A leucine lies on a strand of our target, an oily side chain in a site otherwise rich in histidines, arginines and acidic residues. The target is a Cyanovirin-N domain-containing protein from Pezizomycotina, and we are comparing variants of a helical, 65-residue minibinder against it.

Here is the target: MSFHESAVHGSIRLEGPFLHALLRDAHGHERPAHIDLNHFIGNINGHFQWGGHNFFESARGVHFDIEGGAHVPVVRGELRDEHGNWHVRDINLAERLFNIDGHFEFR

And here is the starting binder: MSEEGRRIAEEYVAVGERLKANPTKADLKRYVKLEVKLYFALGPREASKYYKYDYRPAAKKLSQQ

Structure prediction before any mutation:
């Protein structure tokens, strides 16, 4: 189950590359949690790459949003490619980020 | 820090001290609510400076009453 569905409504914040939320733990308590997306996301020639690192160093306008009627947790921004051109990209955080007992987990 | 944020933080700290000294269900309920209020009032990074007391052992003990 993606972390978004067990986060307190309106609590998900992106501050630079750091994602924060109030996540429900196994005991039902709403706990502050965070994860550094630079540890798990890279920029490969202007494309977000799960399993890479430090995407934020070559990104701009990075923000978090819940997109579409399906309420998908998305990070969007511009990524710089190897030629110096900037491209609007998004990455669906639900693909690889989970809430495990009130903590973010990358899988 | 805003005036409201300061008031929330001050009450959060005070309730936490009461819980450490003498756990009660009323103070626990208030503490949990204040933690959430603090997150929204100060933002995650500033609020985290106040998350010093782990209330979960007290919550477990009180649930056995």

Every structure here is predicted, and every change in binding is a computational model's judgment, not a measurement. Each design makes a replacement in the best binder so far, which we call the parent.

## Design 1: Y55D

We begin in the binder's fourth helix, replacing Tyr55 with aspartate. The starting binder cannot be placed reliably on the target, so we cannot say what the tyrosine touches. The Y55D change seems to help predicted binding a great deal.

Asp55 forms a salt bridge with the target's Arg31, and this pairing of opposite charges plausibly helps settle the binder into one orientation. This design becomes the parent.

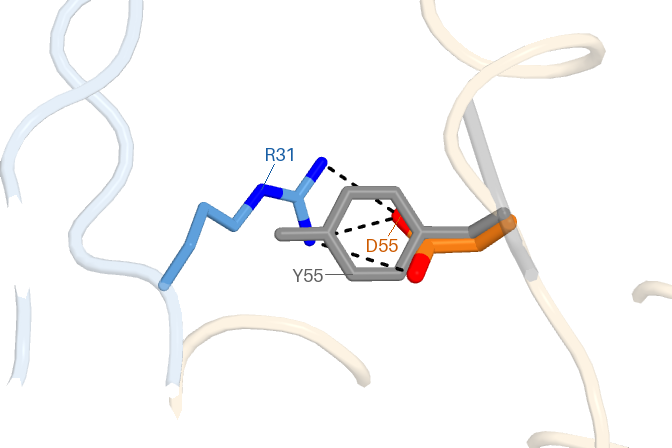
Y55D beside target Arg31, with the old binder laid onto the new pose, the old side chain in gray, the new one in orange and the target residue in blue. Only one of the repeated predictions is pictured each time, with dashes for its possible hydrogen bonds; a bond that most other predictions lack is treated as absent in the text.

## Design 2: F40Y

Phe40, in the binder's second helix, rests against the target's Val8, Ser11 and Leu22. Tyrosine adds a hydroxyl to its ring. Taken on its own, F40Y appears to disfavor binding in the model.

Tyr40 keeps only Leu22 of those partners. Nearby, binder Tyr39 picks up target Pro32, while binder Val36 loses Leu22. The hydroxyl may fit poorly and push the ring out of its seat. We keep the parent.

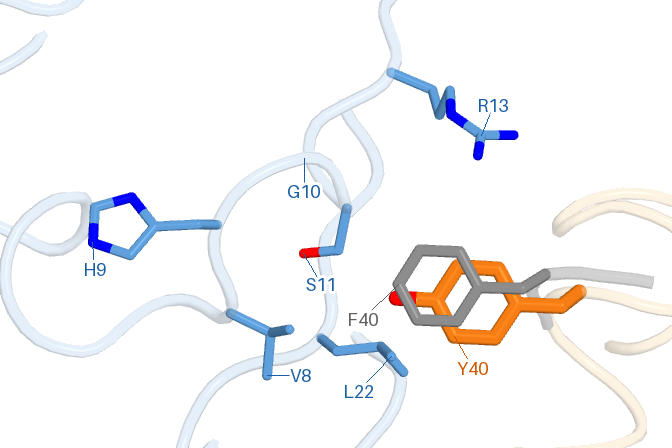
F40Y, with target residues including Val8, Ser11 and Leu22.

## Design 3: R45E

Arg45, in the binder's third helix, just grazes the target's Glu15, and glutamate reverses its charge. Seemingly, the R45E variant's predicted affinity is far lower than the parent's.

Glu45 puts a negative charge close to that of Glu15, so repulsion is the likely cause. Even a glancing contact can restrict which charge a position accepts. Arginine stays.

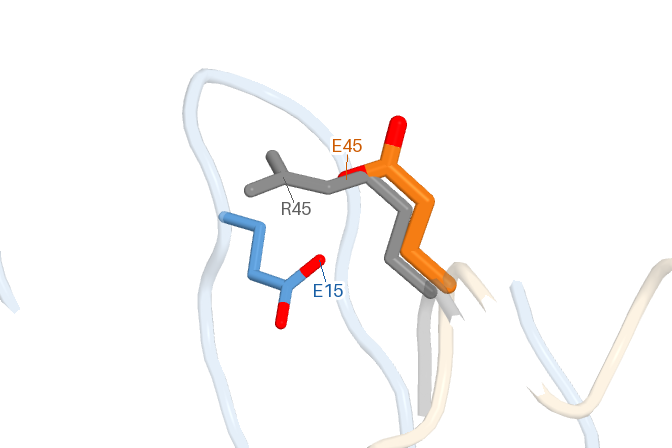
R45E beside target Glu15.

## Design 4: F40E

Now glutamate replaces the binder's Phe40, the ring lying against target Val8, Ser11 and Leu22. With F40E in place, computed binding is far weaker than for the parent.

No dependable bound arrangement emerges, so we have no new contacts to read. Presumably a carboxylate, which prefers water, is a poor substitute for a ring on this largely nonpolar patch. The parent stands.

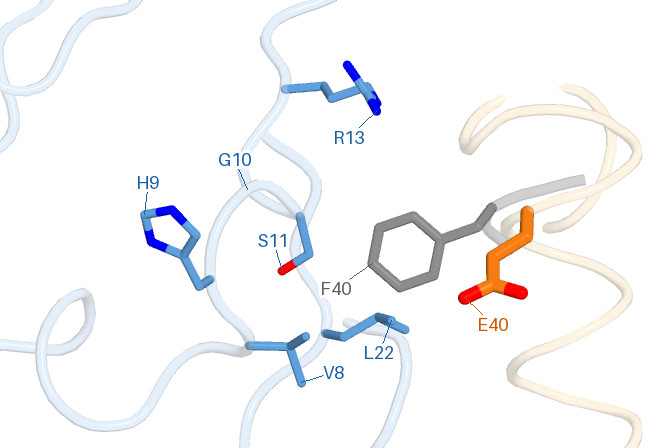
F40E, with target Val8, Ser11, Leu22 and their neighbors.

## Design 5: Y39T

Next door in the second helix, the binder's Tyr39 lies against target Ser11, Ala21 and Leu22, and hydrogen-bonds to the backbone of the first two. We replace it with threonine. By the prediction, Y39T probably leaves the binder holding the target far less tightly.

The model can no longer place the binder with confidence. Threonine is likely too small to cover the surface that the ring covers, and we do not carry it forward.

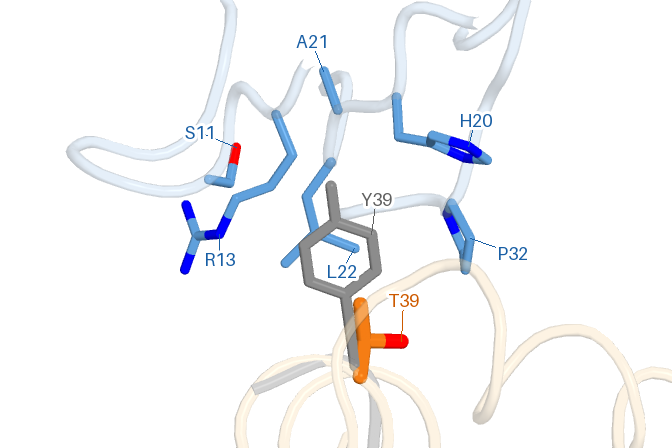
Y39T laid onto the parent's pose, with target residues including Ser11, Ala21 and Leu22.

## Design 6: Y39E

Glutamate offers a longer, charged side chain where binder Tyr39 meets target Ser11, Ala21 and Leu22. The Y39E variant is predicted to bind much less strongly.

Again the placement is uncertain. Glutamate lacks a broad, flat face, and burying its charge here would probably be costly. Tyrosine remains.

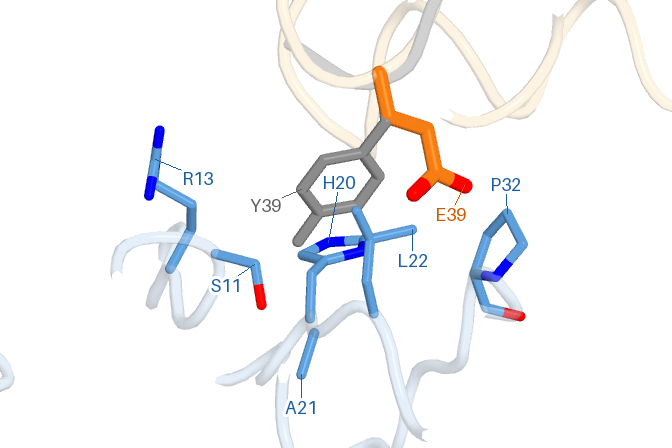
Y39E laid onto the parent's pose, near target Ser11, Arg13, Ala21 and Leu22.

## Design 7: V36F

One helical turn back, the binder's Val36 sits against target Leu22 and Glu30. Phenylalanine keeps the position hydrophobic and enlarges it. The V36F change seems to hurt modelled binding badly.

We get no trustworthy complex to inspect. A reasonable guess is that the ring is too bulky for the space and holds the helix off the target. We keep valine.

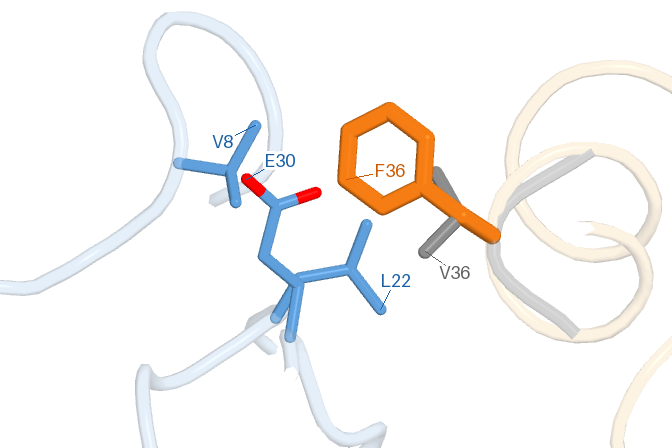
V36F laid onto the parent's pose, with target Val8, Leu22 and Glu30.

## Design 8: Y39S

Serine keeps a hydroxyl at binder position 39, without the ring that meets target Ser11, Ala21 and Leu22. Taken on its own, Y39S appears to disfavor predicted binding strongly.

The binder again has no well-defined position. As with threonine and glutamate, the simplest reading is that the aromatic surface is missed. The parent is unchanged.

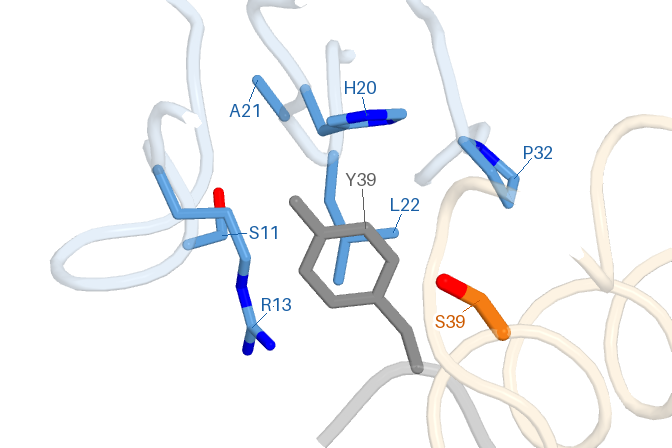
Y39S, with target residues including Ser11, Ala21 and Leu22.

## Design 9: V32R

Earlier in the second helix, the binder's Val32 touches the target's His29. We put arginine there. The V32R variant's computed affinity seems higher than the parent's.

Arg32 still lies against His29 and adds a hydrogen bond to it. It also comes near the like charge of target Arg31, and binder Arg56 loses both its packing with Arg31 and its hydrogen bond to the backbone of target Asp101. A long, polar side chain reaching His29 apparently outweighs these costs. V32R joins Y55D in the parent.

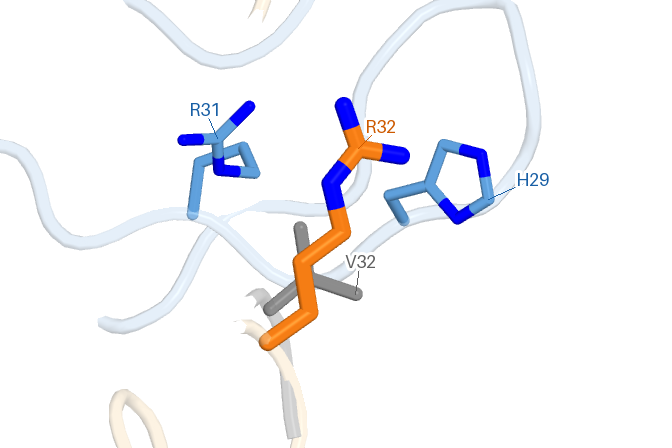
V32R beside target His29 and Arg31.

## Design 10: E35M

Glu35, also in the binder's second helix, makes a salt bridge with target Arg31 and leans on target Pro32. Methionine is similarly long but uncharged. With E35M in place, predicted binding is stronger than for the parent.

The salt bridge goes, and Met35 meets the target's Leu22, Glu30 and Pro32, while binder Val36 gains contact with Glu30. Beside a leucine and a proline, a nonpolar side chain may simply fit better, since a salt bridge does not always repay the cost of taking a charge out of water. We carry E35M forward.

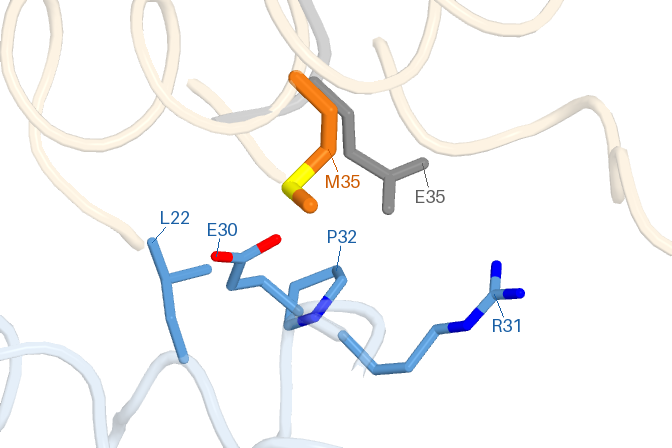
E35M, with target Leu22, Glu30, Arg31 and Pro32.

## Design 11: F40E

In this parent, the binder's Phe40 covers target Val8, Gly10 and Ser11, and we test glutamate in that setting. F40E is expected to leave the binder attached far less tightly.

As before, no reliable complex results. The replacements at binder positions 32 and 35 apparently cannot make up for trading this ring for a charge. Phenylalanine stays.

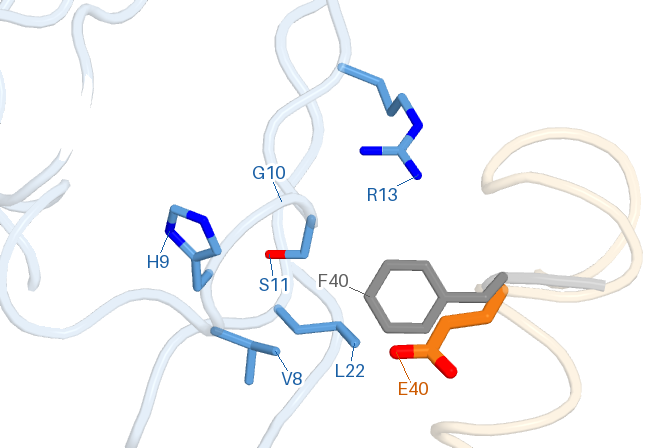
F40E, with target residues including Val8, Gly10 and Ser11.

## Design 12: F40Y

We also revisit tyrosine in place of binder Phe40, over target Val8, Gly10 and Ser11. The F40Y variant probably binds less strongly, according to the model.

The ring trades those partners for target Leu22. The binder's Met35 and Val36 both lose Leu22, and Met35 also loses target Glu30. Binder Tyr39 gains target Pro32, and binder Arg56 hydrogen-bonds to target His103, but these seem not to compensate. In both settings, the hydroxyl appears to displace the ring. We keep the parent.

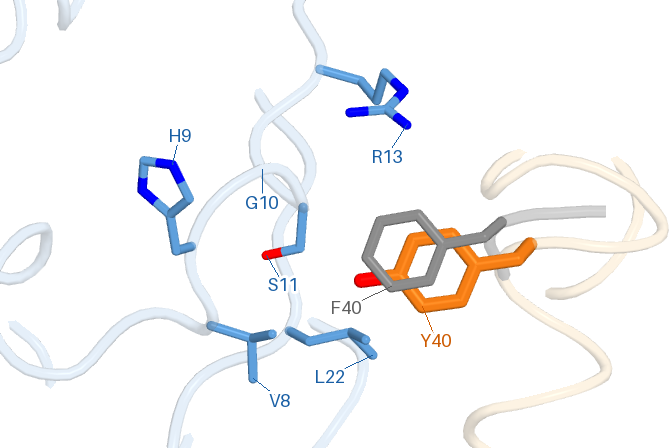
F40Y, with target Val8, Gly10, Ser11, Leu22 and their neighbors.

## Design 13: Y39W

Tryptophan brings a larger ring system to binder position 39, where tyrosine contacts target Ser11, Ala21 and Leu22. The Y39W change seems to do little to predicted binding.

Trp39 keeps that packing and extends to the target's His20 and Pro32, while binder Arg45 settles against target Glu15. The backbone hydrogen bond to Ser11 remains, and the one to Ala21 goes. There seems to be room for a bigger aromatic, with no net reward, so tyrosine stays.

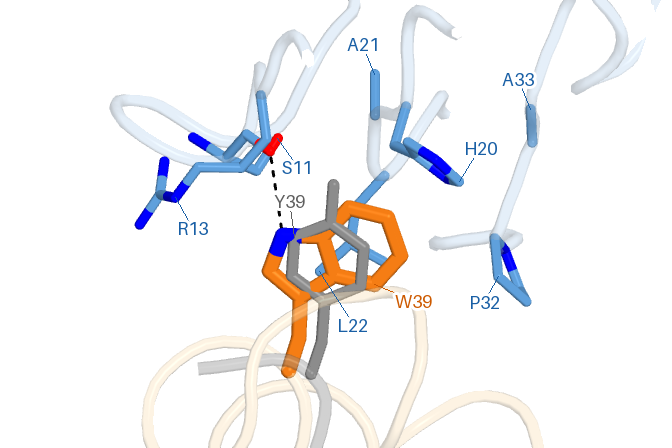
Y39W, with target residues including Ser11, His20, Ala21, Leu22 and Pro32.

## Design 14: R32D

The binder's Arg32 lies along target His29, close to the positive charge of target Arg31. Aspartate makes it short and negative. Taken on its own, R32D appears to disfavor computed binding.

Asp32 only brushes His29, although binder Arg56 regains its hydrogen bond to the backbone of target Asp101. Reaching the histidine seems to matter more than complementing the nearby charge. We retain arginine.

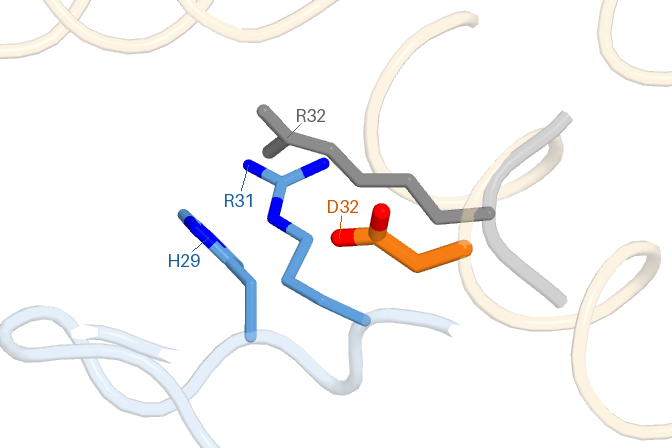
R32D beside target His29 and Arg31.

## Design 15: Y39F

Phenylalanine removes just the hydroxyl from binder Tyr39, the residue that hydrogen-bonds to the backbone of target Ser11 and Ala21. Seemingly, the Y39F variant's modelled affinity is about the same as the parent's.

Those hydrogen bonds vanish, yet Phe39 still rests on the target's Ser11, Ala21 and Leu22. Together with the other replacements here, this suggests that the ring does most of the work. The parent keeps its tyrosine.

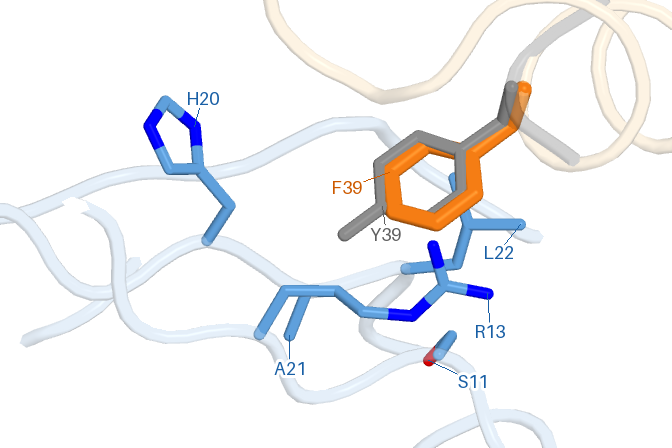
Y39F, with target Ser11, Arg13, His20, Ala21 and Leu22.

## Design 16: P44T

Pro44, in the binder's third helix, nestles against target Arg13, Glu15 and His20. We replace it with threonine. With P44T in place, predicted binding is far weaker than for the parent.

Thr44 keeps His20 and hydrogen-bonds to Glu15, but loses the close packing with Arg13 and Glu15. Proline's ring may supply both a snug fit and a rigid backbone, which a hydrogen bond cannot replace. Proline stays.

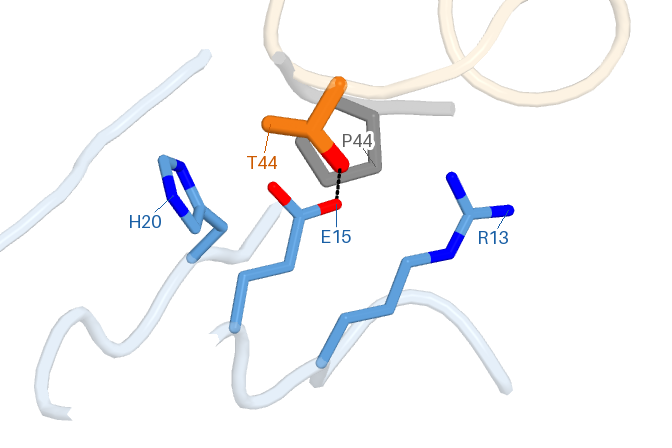
P44T, with target Arg13, Glu15 and His20.

## Design 17: R32Q

Glutamine offers a fairly long, neutral alternative to binder Arg32, which touches target His29 near target Arg31. In the model, R32Q probably leaves the binder holding on about as tightly.

Gln32 lies against His29 and hydrogen-bonds to it, while binder Met35 loses target Leu22 and Glu30. Position 32 thus seems to need reach and polarity more than positive charge. We stay with arginine.

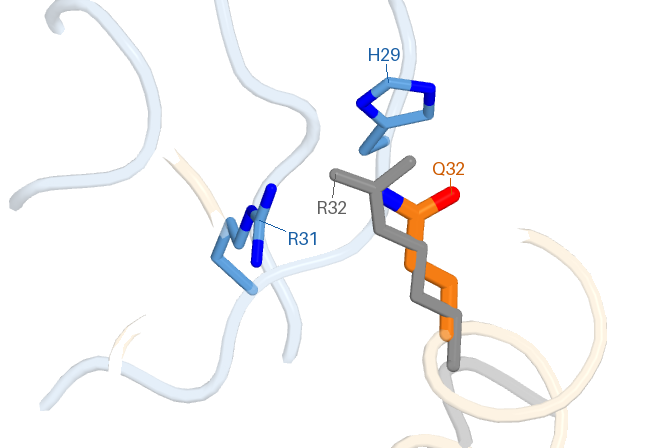
R32Q beside target His29 and Arg31.

## Design 18: M35V

The binder's Met35 spans target Leu22, Glu30 and Pro32. Valine is also nonpolar, but shorter and branched. The M35V variant is predicted to bind more strongly.

Val35 only skims those residues, so its own contacts do not explain the gain. Binder Phe40 now reaches target Arg13, and perhaps a compact, uncharged residue at 35 lets the helix seat better. We keep this replacement.

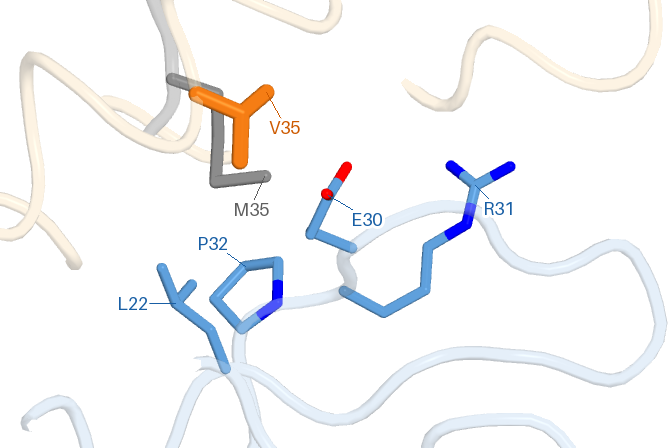
M35V, with target Leu22, Glu30, Arg31 and Pro32.

## What the target wants

The best design overall is Y55D+V32R+E35V relative to the start. It is predicted to bind far better than the starting binder, with a confidently modelled interface.

Here is its sequence: MSEEGRRIAEEYVAVGERLKANPTKADLKRYRKLVVKLYFALGPREASKYYKYDDRPAAKKLSQQ

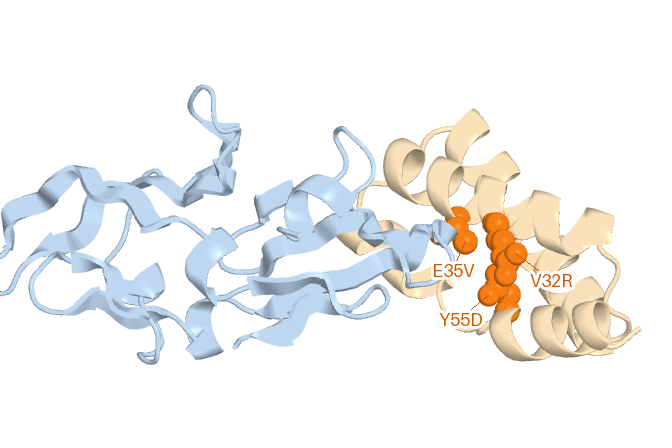
The whole final complex, with the target in pale blue, the binder in pale orange and the side chains that differ from the start as orange spheres.

The predictions favor a binder whose second helix lays neighboring aromatic rings on the target. Binder position 39 takes tyrosine, phenylalanine or tryptophan against target Ser11, Ala21 and Leu22. Position 40 is choosier, preferring phenylalanine over the target's Val8, Gly10, Ser11 and Arg13. Beside these rings, compact nonpolar residues are favored, with valine at both 35 and 36.

Around that center, the model prefers a long polar side chain at binder position 32 to reach target His29, and proline at 44 against target Arg13, Glu15 and His20. Salt bridges pair binder Asp55 with target Arg31, and binder Arg45 with target Glu15. The final complex also sets binder Tyr51 on target Pro32 and pairs binder Arg56 with target Asp25, though no replacement tests either position.

In the binder, the predictions argue against small or acidic residues at 39, tyrosine or glutamate at 40, a bulky ring at 36, threonine at 44, and acids at 32, 35 or 45. At the center of this site, they reward a well-fitting nonpolar surface more consistently than an extra hydrogen bond.